# Reading an Interface Through Its Mutations: A Helical Minibinder on HlyD

The target is the secretion protein HlyD from Streptomyces tendae; the sequence used here may be only one domain of it. The site poses a mixed chemical problem. Greasy and aromatic side chains form a surface that wants to be covered, while acidic side chains around them want positive charge or hydrogen bonds. A good binder has to satisfy both demands, largely from one helix. Every structure and every outcome below is computed; nothing has been measured in a laboratory.

Target sequence: MSTLGGVDLPGLQRLTLAVGLASARGSDEDVAELVQGLDGDTATALLAALSKSWVNALELFLAAEGHPDPKTAVVDLLQAEAFDVATE

Starting binder, a 90-residue minibinder: MSLKEAILAGKELAFRLFVRIAVEALERERPDDPRIKEVRRRLRKVSPSTRRKIVARSDVMAGYPFDGDVDEKIDYLERLADEVEEEARQ

Folding the sequences together gives this model.
């Protein structure tokens, strides 16, 4: 597989890392520049990659804080927070 | 919604998740601790607009003592609650 909406897998990996780096450095302008104007397929792929990375990072944080079942805790955490957001 | 606003919304969500994970970990370590209960109450009552202002100007996790003891983590969260409440008064 060489491309997905004008970006191949290595290109998606580089974009995902570039967005993450810009975000970690606190450069909202760089984040916006990287994602502005992406075609729909590339943007969708980026969202999928970021969502997976984000959920895995939550699992790692829960494990580092001593949670005995981080995978279940991630689901419970997100369900609880979604309920809180909906009722605010 | 602008892209700038979307990025800020992501930072606000990260703030919410960080606080929930950190407080709940402390509650598992020391059930029924009154300092932990109070800091949870203070951070849970923060308005969305105050939360957005805080995350717009600071990385709320930057100094969190991930390898610290329970008291160091409580101290950090109390300072965060102080900052949030100061922002709400402005």
């Amino acid at each position: 597989m060489s491309t997905l909406g004008g970006v191949d897998l290595p290109g998606l990996q580089r974009l995902t890392l570039a967005v993450g780096l810009a975000s970690a450095r606190g450069s909202d302008e760089d984040v916006a520049e990287l994602v502005q104007g992406l075609d729909g397929d590339t943007a969708t792929a980026l969202l999928a990659a970021l969502s997976k990375s984000w959920v895995n990072a939550l699992e790692l944080f829960l494990a580092a804080e001593g949670h005995p079942d981080p995978k279940t805790a991630v689901v419970d955490l997100l369900q609880a927070e979604a309920f809180d957001v909906a009722t605010e | 919604m602008s892209l700038k606003e979307a990025i800020l919304a992501g930072k606000e969500l990260a703030f919410r998740l960080f606080v929930r994970i950190a407080v709940e970990a402390l509650e598992r370590e020391r059930p029924d601790d009154p300092r932990i209960k109070e800091v949870r109450r203070r951070l849970r009552k923060v308005s969305p607009s105050t939360r957005r202002k805080i995350v717009a100007r600071s990385d709320v996790m930057a100094g969190y003592p991930f390898d610290g003891d329970v008291d160091e983590k409580i101290d950090y969260l109390e300072r965060l609650a102080d900052e949030v409440e100061e922002e709400a008064r402005q």

The binder's helix 1 does most of the work. Its Leu17 and Ile21 cover a greasy patch that includes the target's Leu58 and Leu77, and its Arg16 and Arg20 form salt bridges with the target's Glu81, Asp84 and Glu88. Near the start of the helix, Leu3 and Ile7 rest on the target around Ala32. Farther along the chain, Arg51 pairs with target Glu88 and Lys73 with target Glu65. This is the first working design.

## Ile7→Leu, Ile21→Thr and Lys73→Tyr

With these three mutations together, predicted affinity is lower, and the working design stays as it was. Ile7 had touched target Asp28, Val31 and Ala32; Ile21 had covered Phe61, Leu62 and Leu77; Lys73 had paired with Glu65. The model gives no trustworthy placement for the variant, so its new contacts cannot be read. One plausible reason is that threonine, smaller and more polar, covers the greasy patch less well than isoleucine.

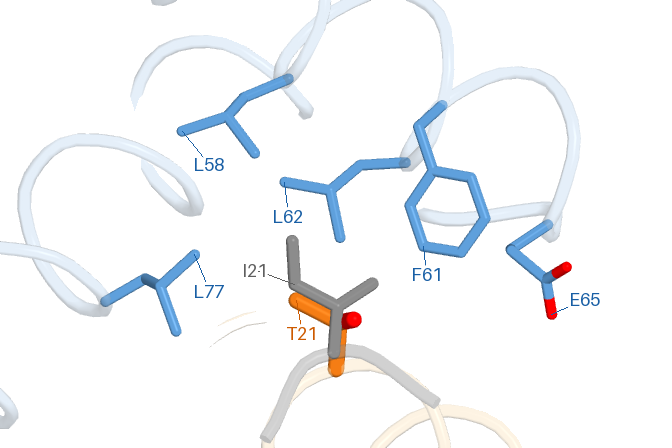
Binder Ile21→Thr, with the old side chain in gray, the new one in orange, and target Leu58, Phe61, Leu62, Glu65 and Leu77 in blue. Here and below, any dashes link polar atoms that lie close in one sampled model; the discussion ignores those that don't recur across predictions.

## Ala22→Val and Arg28→Met

This pair ranks far higher, and both mutations are carried forward. Arg28, toward the end of helix 1, had rested on target His67; Met28 covers both His67 and Pro68. Val22 only grazes target Phe61 and Glu65, where Ala22 had no steady contact. Elsewhere, the backbone of binder Ile21 now hydrogen-bonds to His67, and binder Tyr64 contacts and hydrogen-bonds to Glu65. An uncharged, flexible methionine probably suits the proline surface better than arginine, though the two mutations are not separated.

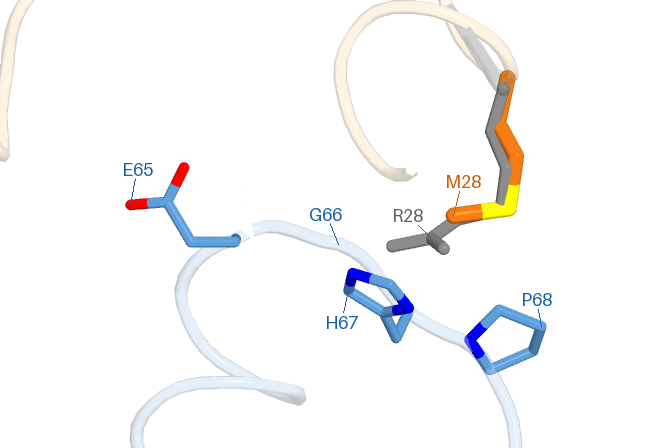
Binder Arg28→Met beside target Glu65, Gly66, His67 and Pro68.

## Ile7→Val, Ile36→Val and Val70→Ala

Predicted affinity is higher again, and all three mutations join the working design. The contacts do not explain why. Val7 keeps its contact with target Asp28 but gives up Val31, and binder Leu3 no longer reaches target Val35. Positions 36, in helix 2, and 70, in helix 4, have no steady contact with the target before or after. The gain may come from within the binder, but nothing here shows it.

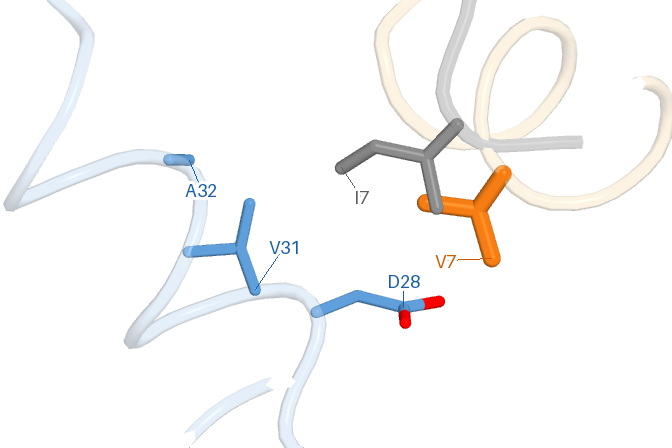
Binder Ile7→Val near target Asp28, Val31 and Ala32.

## Arg16→Leu and Phe66→Tyr

The variant ranks far lower than the working design, which is kept. Arg16, in helix 1, forms salt bridges with target Glu81 and Glu88. Leu16 still lies against Glu81 but has no charge to offer either acid. In its loop, Tyr66 covers target Phe61 just as Phe66 did. Losing the positive charge at position 16 is the likelier cause, although the variant does not isolate it.

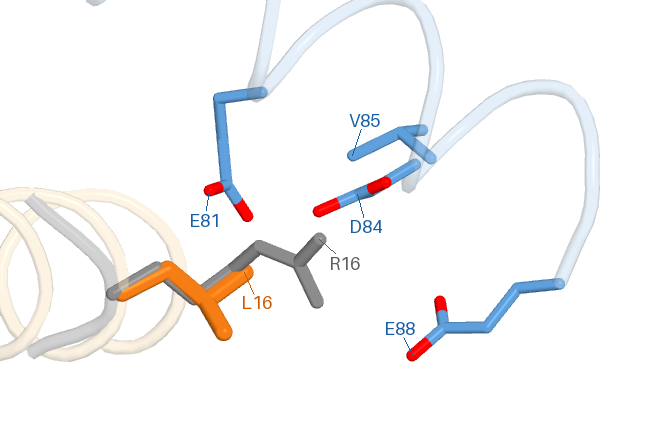
Binder Arg16→Leu facing target Glu81, Asp84, Val85 and Glu88.

## Leu3→Phe, Leu17→Pro and Arg51→Thr

Together these mutations leave predicted affinity far lower, and none is kept. Leu17 sits mid-helix against target Trp54, Leu58, Leu77 and Glu81, while Leu3 touches Ala32 and Arg51 pairs with Glu88. The prediction no longer places the binder with confidence. Proline disrupts helices when put in the middle of one, so Pro17 is a strong suspect; threonine's lack of charge at position 51 could add to the harm.

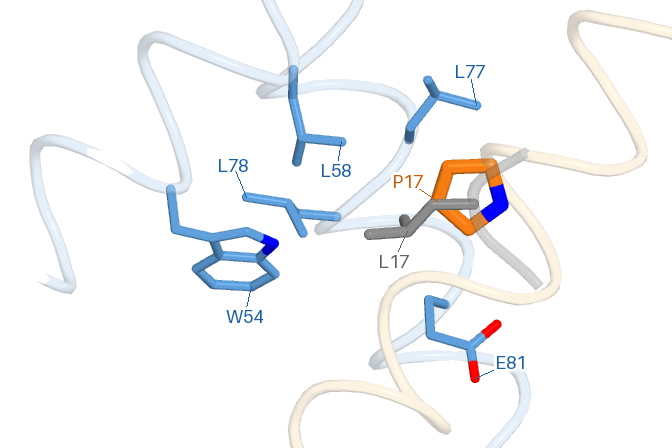
Binder Leu17→Pro by target Trp54, Leu58, Leu77, Leu78 and Glu81.

## Leu17→Tyr and Arg44→His

Here predicted affinity is lower, and the working design does not change. On paper Tyr17 looks well placed: it holds all of Leu17's contacts with the target and adds Leu78. Binder Leu13, one turn earlier, loses its contact with target Trp54. Position 44, in helix 2, has no steady contact either way. Tyrosine is larger than leucine and carries a polar hydroxyl, so it may fit this greasy spot less comfortably despite the longer contact list.

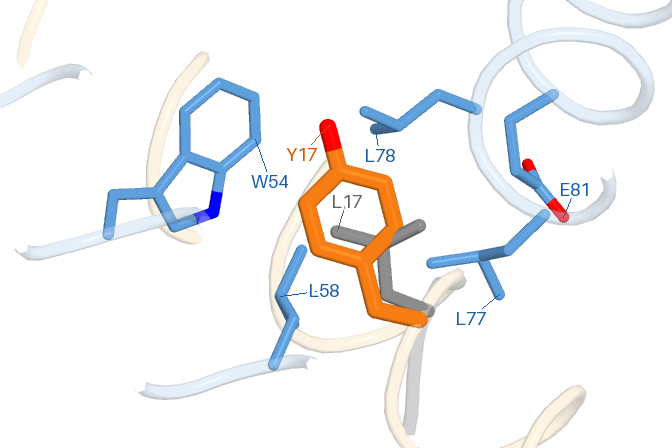
Binder Leu17→Tyr among target Trp54, Leu58, Leu77, Leu78 and Glu81.

## Arg20→Glu, Val22→Leu and Tyr64→Phe

This variant falls far below the working design and is dropped. Arg20 lies on target Leu77 and Glu81 and forms salt bridges with Glu81 and Asp84. Tyr64, in a loop, touches Phe61 and Glu65 and hydrogen-bonds to the latter. No reliable pose comes back for the variant. Glu20 would put a negative charge where the target is already negative, so repulsion is a reasonable inference; Phe64 also lacks the hydroxyl of tyrosine.

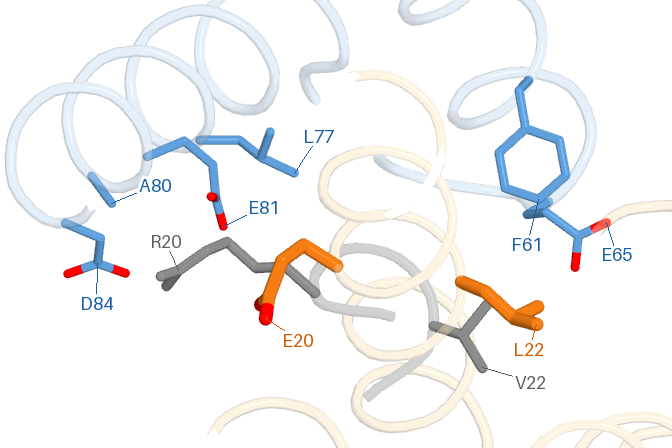
Binder Arg20→Glu and Val22→Leu with target Phe61, Glu65, Leu77, Ala80, Glu81 and Asp84.

## Arg20→Phe and Glu24→Lys

The pair ranks far lower, so Arg20 and Glu24 remain. Phe20 finds greasy partners in target Leu77 and Ala80, but the salt bridges with Glu81 and Asp84 are gone. Lys24 makes fuller contact with target His67 than Glu24, which only grazed it, and binder Leu3 regains Val35. These gains do not rescue the variant, which suggests that charge at position 20 matters more than extra greasy surface.

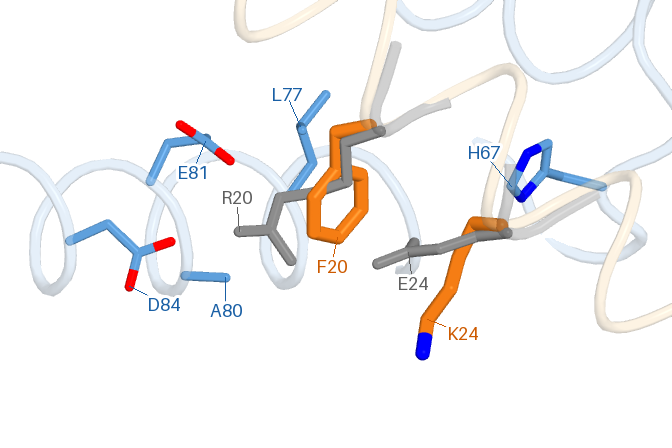
Binder Arg20→Phe and Glu24→Lys near target His67, Leu77, Ala80, Glu81 and Asp84.

## Glu24→His, Arg44→Val and Tyr64→Leu

Predicted affinity is far lower, and the working design stands. Glu24 had only a slight contact with target His67, and Arg44 had none that was steady. Tyr64 had the most to lose: its contacts with Phe61 and Glu65, and its hydrogen bond to Glu65. The variant has no dependable placement to inspect. Leucine has neither an aromatic ring nor a polar group, which may be why it is a poor stand-in, but the three mutations came together.

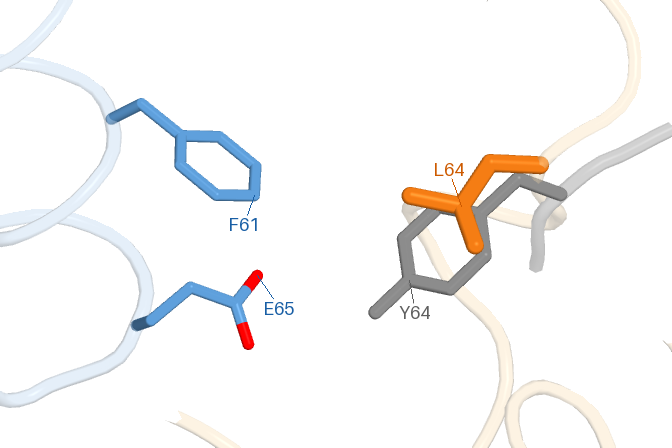
Binder Tyr64→Leu alongside target Phe61 and Glu65.

## Arg20→Asn and Glu24→Gln

Once more the variant ranks far lower, and neither mutation is kept. Asn20 manages a hydrogen bond to target Glu81, but its contact with Leu77 and its salt bridges with Glu81 and Asp84 disappear. Gln24 grazes His67 much as Glu24 did. Asparagine is polar but short and uncharged, so it probably cannot replace what arginine offers two acids.

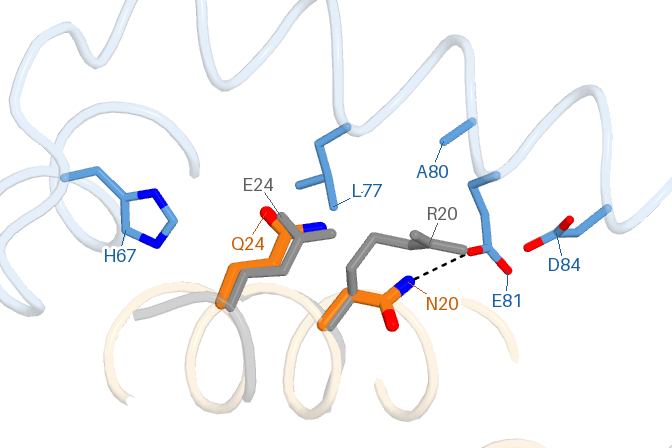
Binder Arg20→Asn and Glu24→Gln with target His67, Leu77, Ala80, Glu81 and Asp84.

## Met28→Arg and Arg44→Glu

With arginine back at position 28, and glutamate at 44, predicted affinity is far lower; Met28 and Arg44 stay. Arg28 keeps target Pro68 but loses His67, even as binder Ala25 picks up His67 and Leu3 picks up Val35. Residue 44 touches nothing steadily in either form. The result fits the idea that an uncharged side chain suits position 28, without excluding a cost from Glu44.

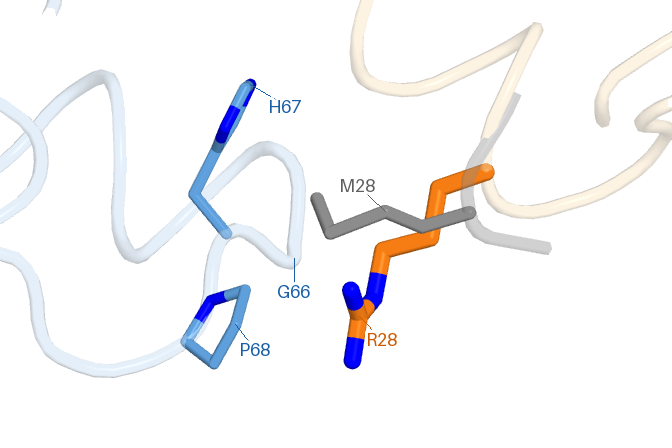
Binder Met28→Arg by target Gly66, His67 and Pro68.

## Leu13→Ile, Leu17→Lys and Tyr64→Arg

These three mutations send the ranking far lower, and all are set aside. Leu13 and Leu17 both cover target Trp54, with Leu17 also reaching Leu58, Leu77 and Glu81; Tyr64 serves Phe61 and Glu65. The model offers no pose firm enough to show what replaces them. Lysine's charge is a likely misfit among the greasy residues that Leu17 covers, though its own share of the drop is unknown.

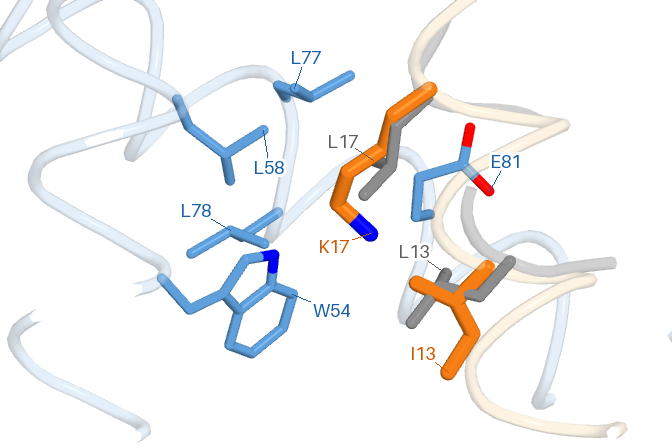
Binder Leu17→Lys and Leu13→Ile near target Trp54, Leu58, Leu77, Leu78 and Glu81.

## Val7→Ile, Leu8→Ile and Val36→Ile

Predicted affinity is lower, so Val7, Leu8 and Val36 remain. The contacts point the other way: Ile7 touches target Asp28, Val31 and Ala32, whereas Val7 touches only Asp28, and binder Leu3 regains Val35. Positions 8 and 36 have no steady contact with the target. The interface therefore does not explain the drop, and a longer contact list is no guarantee of a better prediction.

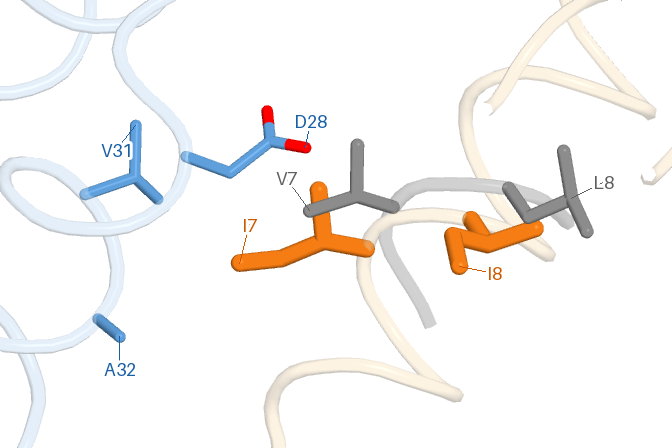
Binder Val7→Ile and Leu8→Ile close to target Asp28, Val31 and Ala32.

## Met28→Arg and Glu29→Lys

This variant also ranks lower, and the working design keeps Met28 and Glu29. As before, Arg28 holds Pro68 and loses His67, while binder Ala25 gains His67. Lys29 only brushes target Glu65, a weak return for adding a positive charge. The likeliest reading is again that arginine suits the surface at position 28 less well than methionine.

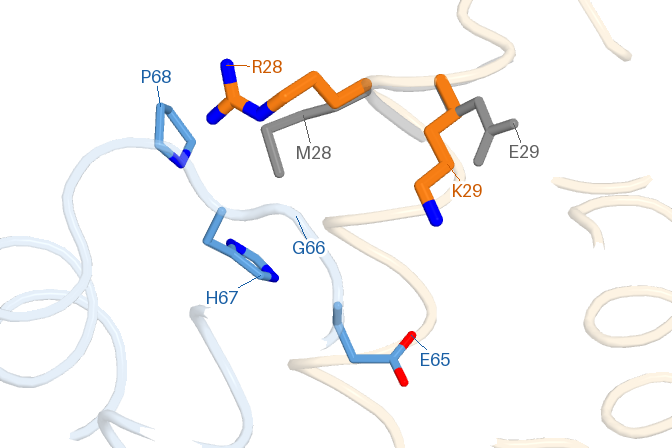
Binder Met28→Arg and Glu29→Lys with target Glu65, Gly66, His67 and Pro68.

## Ile21→Phe and Arg51→Lys

Predicted affinity is far lower, and both mutations are rejected. Phe21 reaches more greasy target residues, adding Leu58 and Val74 to Phe61, Leu62 and Leu77, but the backbone hydrogen bond to His67 is no longer seen. Its neighbor Leu17 loses Leu58 and Leu77. Meanwhile Lys51 barely meets Glu88, where Arg51 had a salt bridge. The bulkier ring may displace neighboring contacts, but the weakened charge pair could contribute as well.

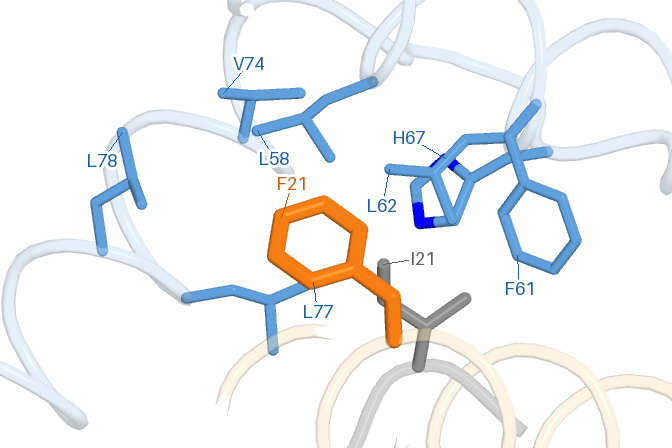
Binder Ile21→Phe amid target Leu58, Phe61, Leu62, His67, Val74, Leu77 and Leu78.

## Leu13→Thr, Ser47→Thr and Ser58→Ile

The variant ranks higher, and all three mutations enter the working design. Thr13 merely grazes target Trp54, which Leu13 had covered. Loop positions 47 and 58 have no steady target contact before or after. Elsewhere, binder Arg16 gains Val85 and Leu17 gains Leu78. Those shifts may help, but the contacts do not settle which mutation matters.

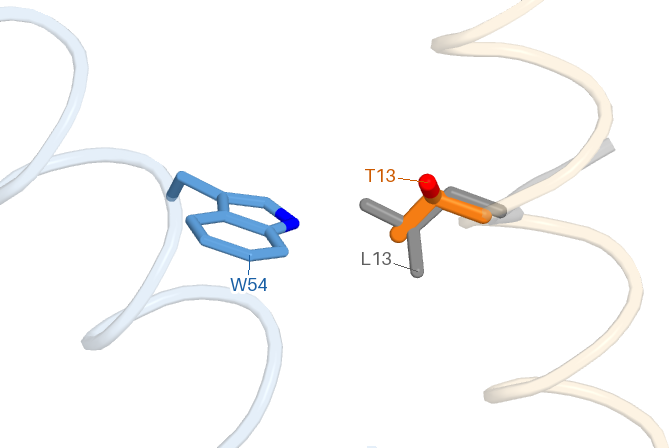
Binder Leu13→Thr beside target Trp54.

## The best design

The overall best is this last working design, whose predicted affinity is far higher than the starting binder's. It carries Ile7→Val, Leu13→Thr, Ala22→Val, Arg28→Met, Ile36→Val, Ser47→Thr, Ser58→Ile and Val70→Ala.

Best binder sequence: MSLKEAVLAGKETAFRLFVRIVVEALEMERPDDPRVKEVRRRLRKVTPSTRRKIVARIDVMAGYPFDGDADEKIDYLERLADEVEEEARQ

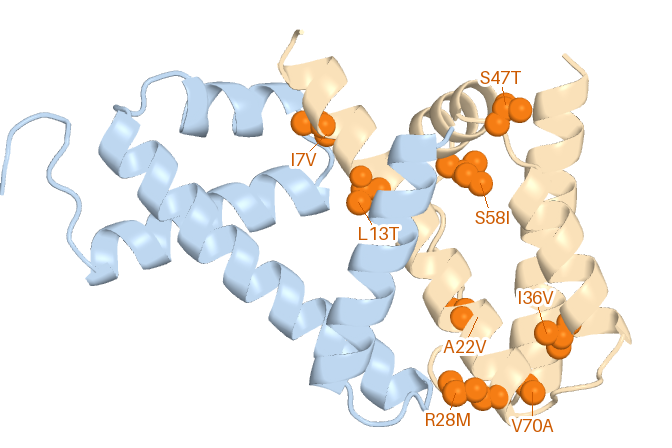
The whole complex, with the target in pale blue, the binder in pale orange, and the side chains that differ from the start shown as orange spheres.

## What this target wants from a binder

The predictions favor a helix that is greasy along its center and positively charged where it meets the target's acids. Binder position 20 wants arginine: glutamate, phenylalanine and asparagine all coincide with far lower rankings. Arginine also looks valuable at 16 and 51, opposite Glu81 and Glu88, though the evidence there is thinner and always mixed with other mutations.

Position 17 favors leucine over proline, tyrosine or lysine, and position 21 favors isoleucine over threonine or phenylalanine. Position 28 favors methionine over arginine, which ranks lower in every comparison. At 64, tyrosine combines an aromatic ring for Phe61 with a hydrogen bond to Glu65, and no replacement tried keeps pace. Every one of these variants carried companion mutations, so the lessons are patterns rather than proofs.

What to avoid is negative charge facing Glu81 and Asp84, proline within helix 1, and the assumption that bigger side chains or more contacts mean tighter binding. Valine at 7 and threonine at 13 both arrive with higher rankings while touching the target less, and the contacts alone do not say why.